Antibody Fv mutants against a Spirosomataceae peroxiredoxin

The target is a peroxiredoxin from Spirosomataceae: MQTKKIEPSSGNGLKSFRPKALQASNTAPDFTILKANGSWQKLPETLENLPYFKLSQLIRLRPLVLSFYSPSWSSYGDIHLELLQKAHKRIKDIGAEILILTNVGPENLSRLTQKYKLSINICYDQNNQIARSFGIFSENYPIWKRTTGISEQVPLPATYIIMPNRLIIHDFVDEDFDNFFSIRELEAFIKVYLRN

Starting VH and VL, each numbered sequentially: VH: QVQLVQSGAEVKKPGASVKVSCKGSGYTFTKYSIHWVRQAPGQRLEWIGEIYVGESLPRYNQKFKGRVTLTVDISASTAYMELSSLRSEDTAVYYCARIRPVPGPDQIWGQGTLVTVSS VL: DVVMTQSPLSLPVTPGEPASISCRSSQSFLQRLNPNGLNWYLQKPGQSPQLLIYGISNRASGVPDRFSGSGSGTDFTLKISRVEAEDVGVYYCMQYELGSYTFGQGTKVEIK

Predicted starting complex, target first:
């Protein structure tokens, strides 16, 4: 896949600068995760007593499927979570983990996990900071408003496969909220990695 | 041209089942959800459920859970709604629709299928 | 268990005059900061429903600017600034904010 670099605006309005989503072959940011911000089904033993850790520490031993979610996505969000639940056992069985990042604060995270009976690690992305570092969120360039009536500040739908060295080997980003990630594609890319 | 074309009218007896089809054309069928909505004579529209076609993932209105089954045949670009244990109050026009899963400006509706349940 | 209640249920209109339809939800849309899961539809005689307004206030593709939507909380309104003869039919609100999809009873708009 070939993409063009998005040029900044040449005027005085830097808020019109379009973010560029990370894609396969890019390196994922080594963002900081606050343990208190997540509902953890299982963490590596080396992380269980730490108040915070880096992405690189979380994924040291196996690939990660990193997926962004917002309850403000309406029905799209409901379908997205149901697909992740359907995928979870299949992805674990082939040697990867899933982490959901959401703009729902820790106070409301337990209600969310109970509502959808989530058995997947999920963590709060405060102020969409991680989404911003992935190029799928910008307050000053709200891509989601181009084709949707979502009034809240939300990340774009995005799901990545990230290797232990933080290489992104697969990306799914949907600027139009028309499509969903493919479980079959996630499996295929993980399996290719495991054969090598 | 994007369109949804539904199967023809059905007459059924109480206790039977009906299966209504909805064929999509002019777009990538697997990338969207298909919604099912019904309207009994002189009554409001009523949501039955939806199915995300690509993963055959249905969601149902709780009122109909247990009596309705939503399925898809991807190779035929066709969604199906099957309603079992029919009652006279199930007499309605049944619509399929391609509705975006977020607030958005475009929707495509089928022409409707009249299902009559009479003893 | 969300109920959407429209008022009026019948609305005779004179072409060229404004019209207003209200829709009230039995439960408030305050589950998030800027909830907007409410659409308006027009069903013309013998036709499938057509989307008019999505996300409370956004016009669907091809909908004239004489149609506008507004509201928050439990109370939502569709306005037609100047009714035309082609606007006859039944208008429905629909909520999709509260974990389900629920239509109002409909408002029949007809020419006096």
């Amino acid at each position: 896949m070939q993409t063009k670099k998005i040029e900044p605006s040449s005027g005085n309005g830097l808020k019109s600068f379009r973010p560029k989503a990370l894609q396969a072959s890019n390196t994922a940011p080594d963002f900081t995760i606050l343990k208190a911000n997540g509902s953890w089904q299982k963490l590596p033993e080396t992380l269980e007593n730490l108040p915070y850790f880096k992405l690189s520490q979380l994924i040291r031993l196996r690939p990660l499927v990193l997926s962004f979610y917002s309850p403000s996505w309406s029905s799209y969000g409901d379908i997205h979570l149901e697909l992740l639940q359907k995928a979870h056992k299949r992805i674990k069985d082939i040697g990867a983990e899933i982490l959901i990042l959401t703009n729902v604060g820790p106070e409301n995270l337990s209600r969310l996990t109970q509502k959808y009976k989530l058995s997947i690690n999920i963590c709060y992305d405060q102020n969409n900071q991680i989404a911003r570092s992935f190029g799928i969120f910008s307050e000053n360039y709200p891509i989601w408003k181009r084709t949707t009536g979502i009034s809240e500040q939300v990340p774009l739908p995005a799901t990545y496969i990230i290797m232990p060295n933080r290489l992104i080997i697969h990306d799914f980003v949907d600027e139009d909220f028309d499509n969903f990630f493919s479980i079959r594609e996630l499996e295929a890319f993980i399996k290719v990695y495991l054969r090598n | 041209q994007v369109q949804l074309v539904q199967s023809g009218a059905e007459v059924k007896k109480p206790g039977a089942s009906v299966k209504v089809s909805c064929k999509g054309s002019g777009y990538t069928f697997t990338k969207y959800s298909i919604h099912w909505v019904r309207q009994a004579p002189g009554q409001r529209l009523e949501w039955i459920g939806e199915i995300y076609v690509g993963e055959s993932l249905p969601r149902y209105n709780q009122k109909f859970k247990g009596r309705v089954t939503l399925t898809v045949d991807i190779s035929a670009s066709t969604a199906y709604m099957e309603l079992s244990s029919l009652r006279s109050e199930d007499t309605a026009v049944y619509y399929c629709a391609r509705i975006r899963p977020v607030p958005g400006p475009d929707q495509i509706w089928g022409q409707g299928t009249l299902v009559t349940v009479s003893s | 268990d969300v109920v959407m209640t429209q008022s009026p249920l019948s609305l005779p209109v004179t072409p060229g005059e404004p019209a207003s339809i209200s829709c009230r939800s039995s439960q408030s849309f305050l589950q998030r900061l800027n909830p907007n899961g409410l659409n308006w539809y027009l069903q013309k005689p013998g036709q499938s429903p057509q989307l008019l307004i999505y996300g409370i206030s956004n016009r669907a593709s091809g909908v004239p600017d004489r149609f506008s939507g507004s509201g928050s909380g439990t109370d939502f309104t569709l306005k037609i600034s100047r009714v035309e003869a082609e606007d006859v039919g039944v208008y429905y609100c629909m909520q999709y904010e509260l974990g389900s999809y629920t239509f109002g009873q409909g408002t029949k708009v007809e020419i006096k």

All structures and outcomes here come from computation, and no affinity is measured.

1. The VH P105A mutant is built from the starting design and is predicted to be the weaker binder. VH Pro105 only grazes target Thr147, and alanine makes no lasting contact. So marginal a contact hardly explains the loss; proline may instead help hold CDR-H3 in shape. The start remains the working design.

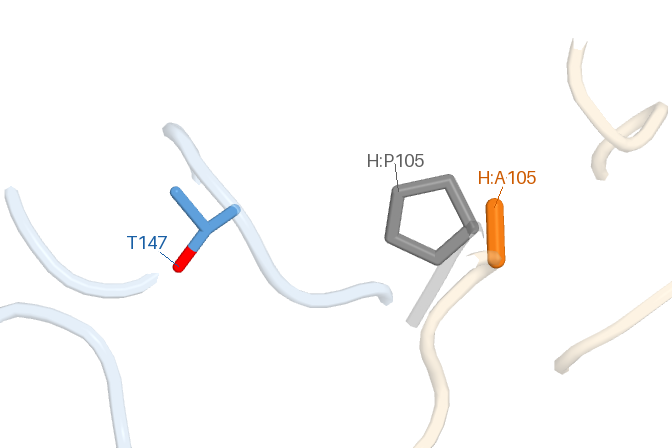
VH P105A beside target Thr147, with the old side chain in gray, the new one in orange and the target in blue. Throughout, dashed lines are the polar contacts of just the one model drawn; the discussion ignores those that don't recur across predictions.

2. For VH P103Y, predicted binding worsens. VH Pro103, in CDR-H3, rests against target Ser74 and Gly149 and shares a backbone hydrogen bond with Gly149. The mutant cannot be placed reliably on the target, so its contacts are unknown. Tyrosine may be too bulky where the backbones approach so closely.

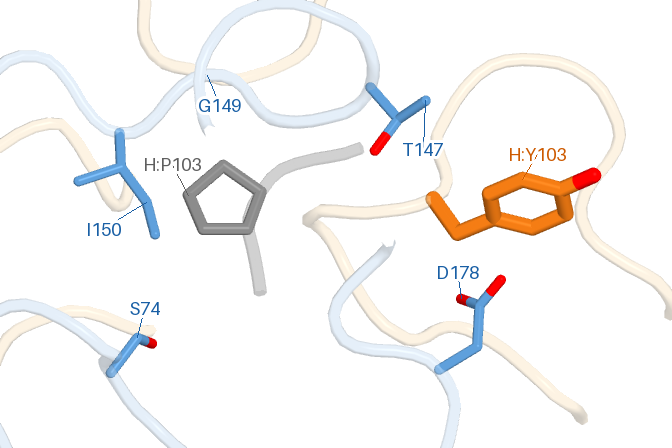
VH P103Y laid onto the earlier design's pose, with target Ser74, Thr147, Gly149, Ile150 and Asp178.

3. The mutant carrying VH S33L and VH Q107H is modelled as a much improved binder. In CDR-H1, Ser33 hardly reaches target Ile79, whereas leucine packs against it. VH position 107, in CDR-H3, has no stable contact before or after. Elsewhere, VH Tyr52 and Glu55 gain hydrogen bonds to the target backbone at Phe180 and Ile183, while VH Arg59 loses its salt bridge to target Asp78. Better hydrophobic packing is a plausible cause, but neither change is tested alone. Both enter the working design.

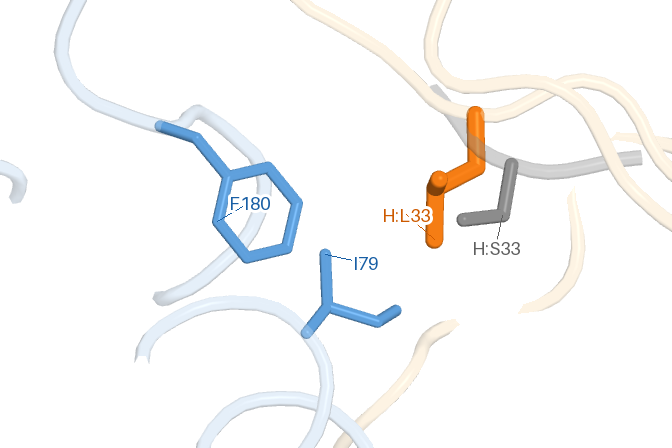
VH S33L with target Ile79 and Phe180.

4. Built from the working design, VL Y54L is predicted to be a far weaker binder. This framework tyrosine lies against target Gly149, while leucine keeps no regular contact, and VH Val102 also comes off target Thr148. Glycine leaves its backbone exposed, and a flat ring probably covers that surface better than a shorter, branched side chain.

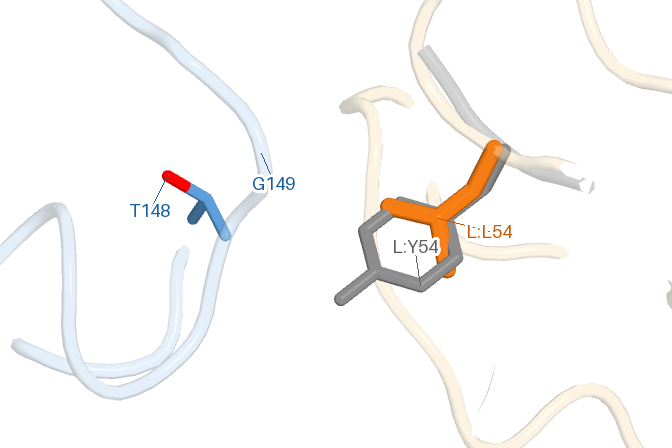
VL Y54L with target Thr148 and Gly149.

5. With VH R59K, predicted binding holds steady. In CDR-H2, lysine preserves arginine's salt bridge to target Glu82 but gives up its packing on target Ile79. VL Asn34 also loses a hydrogen bond to target Glu152. Either positive side chain seems adequate beside this acidic stretch of helix, and arginine stays.

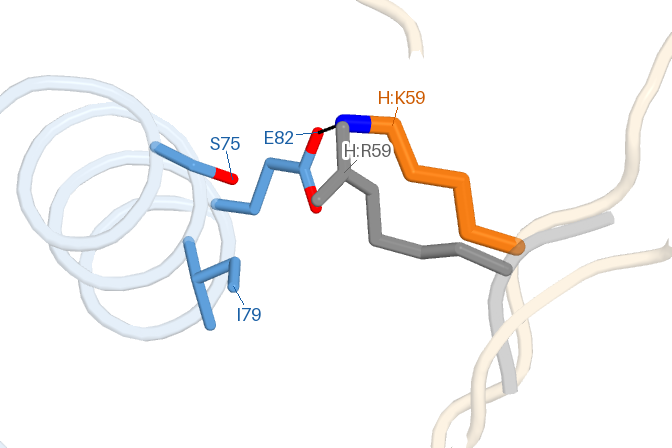
VH R59K with target Ser75, Ile79 and Glu82.

6. Mutant VH Y32F is computed to bind about as well as the working design. Either ring at this CDR-H1 position sits against target Asp178, which suggests that the hydroxyl adds little. Tyrosine is retained.

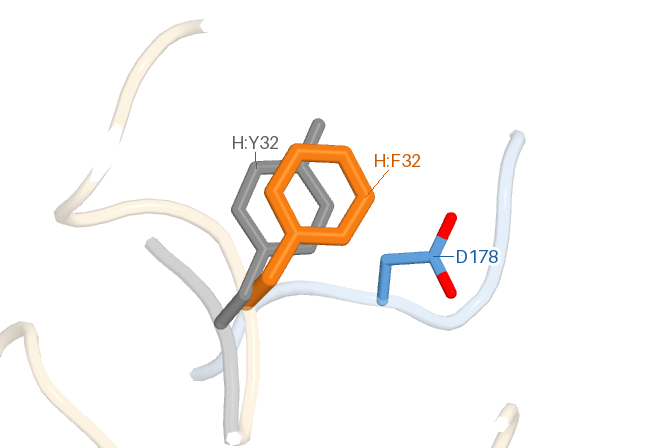
VH Y32F with target Asp178.

7. The VL R32G mutant, made from the working design, is predicted to be the stronger binder. Before the change, this CDR-L1 arginine forms a salt bridge with target Asp78 but also sits near the positive charge of target Lys115. Glycine has no persistent contact, and the pose shifts: VH Tyr52 takes over from VH Leu33 on target Ile79, and VH Lys31 from VH Tyr32 on target Asp178. Relief of repulsion or added loop freedom may outweigh the lost salt bridge, although the shift also brings VH Glu50 near the similarly charged target Asp78. The change is carried forward.

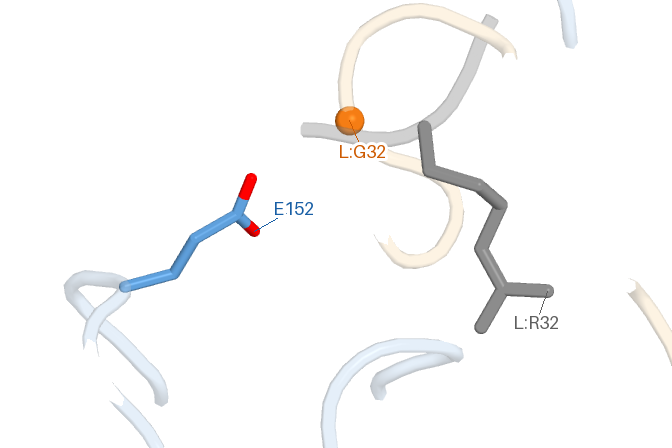
VL R32G with target Glu152, the old binder laid onto the new pose.

8. For VH L33I, computed binding is essentially unchanged. VH Leu33 now only skims target Ser75 and Ile79, and isoleucine packs against them. The closer fit brings no clear benefit, so either aliphatic shape appears acceptable. Leucine stays.

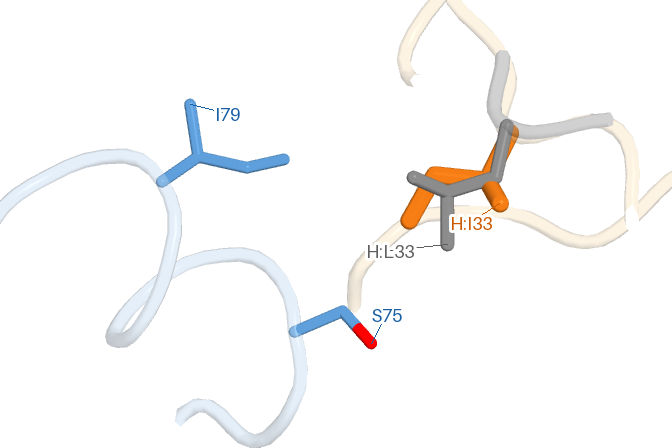
VH L33I with target Ser75 and Ile79.

9. Mutant VH E55Y is modelled as an improved binder. The CDR-H2 glutamate just brushes target Leu83, whereas tyrosine packs against target Leu83 and Phe180. An aromatic ring likely suits this hydrophobic patch better than a carboxylate, which is costly to remove from water. VH Glu50 also ceases to crowd target Asp78, though VL Leu33 leaves target Asn108. This mutant becomes the working design.

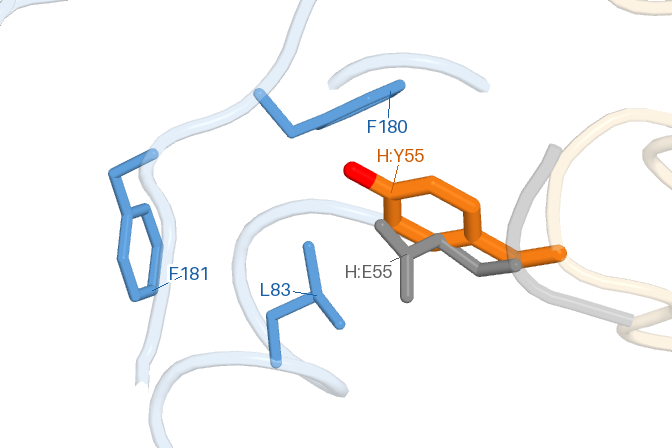
VH E55Y with target Leu83, Phe180 and Phe181.

10. Made from the working design, VH Y52F is predicted to bind neither more strongly nor more weakly. Phenylalanine keeps this CDR-H2 position packed against target Ile79 and Phe180, so the ring appears sufficient. VH Tyr55 gains a hydrogen bond to the target backbone at Phe180, while VH Lys31 loses its bonds to target Asp178 and Asn179. Tyrosine is kept.

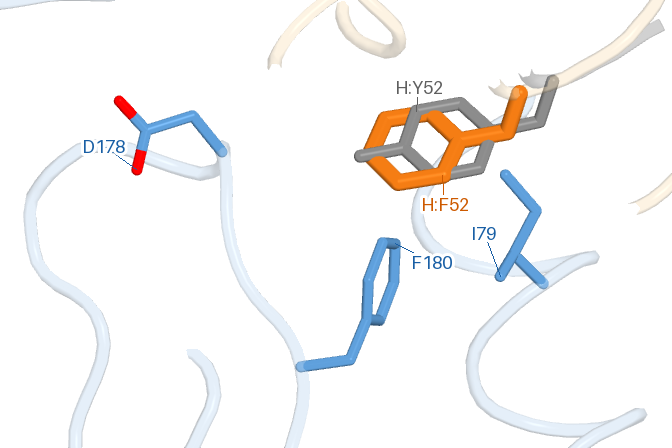
VH Y52F with target Ile79, Asp178 and Phe180.

11. With VH V102P and VH P103G together, predicted binding worsens sharply. VH Val102 packs against target Tyr76, Thr148 and Phe177; proline there meets target Trp73, Thr148 and Ile150. VH Gly103 merely grazes target Ser75, giving up proline's packing on target Ser74 and Ile150 and its backbone hydrogen bond with Gly149. VH Arg100 also loses its bond to the target backbone at Thr147. Moving the rigid residue probably reshapes CDR-H3, but the effects of the changes cannot be separated.

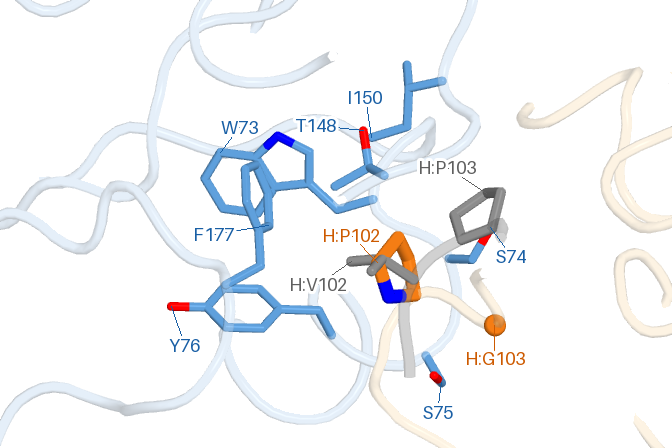
VH V102P and VH P103G with target Trp73, Ser74, Ser75, Tyr76, Thr148, Ile150 and Phe177.

12. The mutant combining VH P103A and VL Y96Q is modelled as a severely compromised binder. Alanine keeps the backbone hydrogen bond with target Gly149 but loses the packing on target Ser74 and Ile150. In CDR-L3, glutamine still touches target Ser74 but lacks tyrosine's hydrogen bond to target Asp78. VH Arg59 loses its salt bridge to that aspartate, and VH Pro101 and Val102 stop packing on target Ser75 and Tyr76. The damage could stem from either change or both.

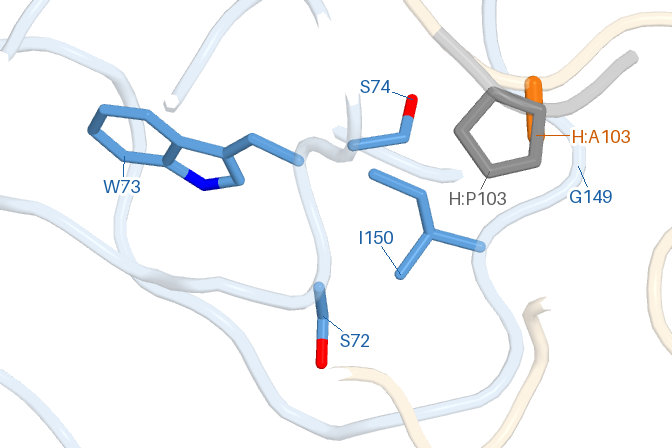
VH P103A with target Ser72, Trp73, Ser74, Gly149 and Ile150.

13. The VL N36L mutant is expected to bind about as strongly as the working design it is built from. The CDR-L1 asparagine hydrogen-bonds to target Glu152, whereas leucine leans on target Pro71 and Ser72. VH Arg59 gains a salt bridge to target Glu82, but VH Glu50 again nears target Asp78. The gains and losses seem to cancel, and asparagine stays.

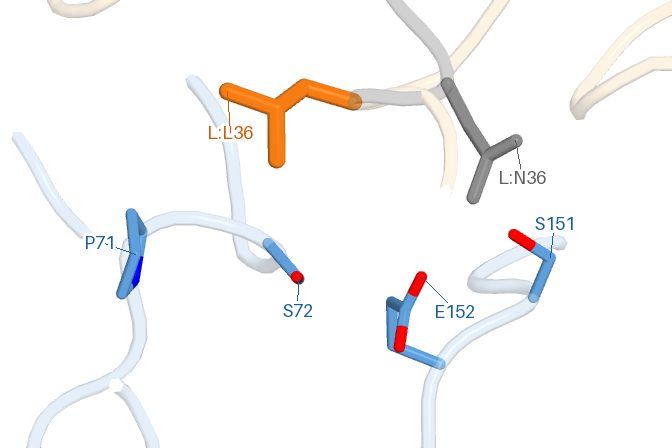
VL N36L with target Pro71, Ser72, Ser151 and Glu152.

14. For VL Y96H, predicted binding is steady. Histidine preserves the packing on target Ser74 and the hydrogen bond to target Asp78, and adds a bond to that serine. VH Lys31 trades its hydrogen bonds for a salt bridge with target Asp178. Either ring can donate a hydrogen bond, which may be why both serve. The working design keeps tyrosine.

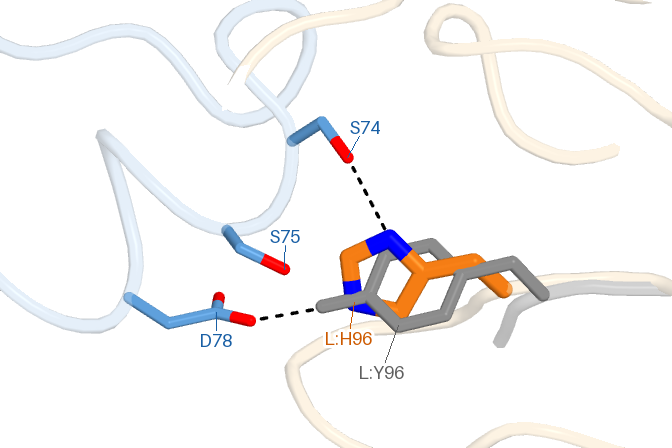
VL Y96H with target Ser74, Ser75 and Asp78.

The best design overall carries VH S33L, VH E55Y, VH Q107H and VL R32G. It is predicted to bind far better than the start, with a confidently modelled interface.

Its sequences: VH: QVQLVQSGAEVKKPGASVKVSCKGSGYTFTKYLIHWVRQAPGQRLEWIGEIYVGYSLPRYNQKFKGRVTLTVDISASTAYMELSSLRSEDTAVYYCARIRPVPGPDHIWGQGTLVTVSS VL: DVVMTQSPLSLPVTPGEPASISCRSSQSFLQGLNPNGLNWYLQKPGQSPQLLIYGISNRASGVPDRFSGSGSGTDFTLKISRVEAEDVGVYYCMQYELGSYTFGQGTKVEIK

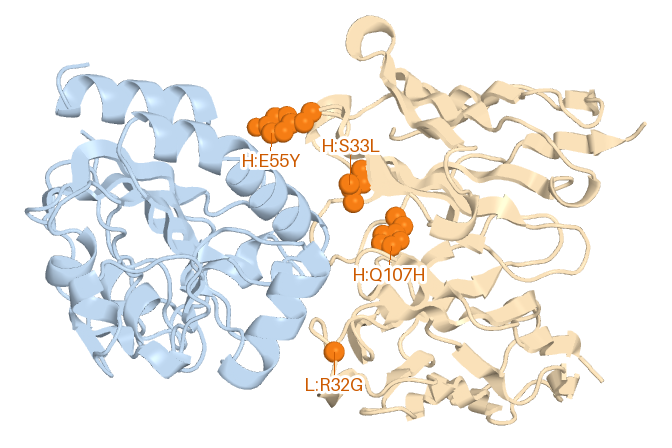
The whole final complex, with the target in pale blue, the binder in pale orange and side chains that differ from the start as orange spheres.

Against this target, the predictions favor an intact CDR-H3 core. VH Arg100 pairs with target Asp178 and bonds to the target backbone, VH Pro101 and Pro103 meet target Ser75, Tyr76 and Gly149 backbone to backbone, and VH Val102 packs among target Tyr76, Thr148 and Phe177. The target's hydrophobic Ile79, Leu83 and Phe180 patch suits aromatic rings at VH 52 and 55, with leucine or isoleucine nearby at VH 33. Its acidic Asp78 and Glu82 are well matched by a positive side chain at VH 59 and a hydrogen-bonding ring at VL 96, while its Gly149 favors tyrosine over leucine at VL 54. The predictions argue against glutamate at VH 55, against arginine at VL 32, where glycine does better, and against replacing the prolines at VH 103 and 105, since every mutant that does so fares worse.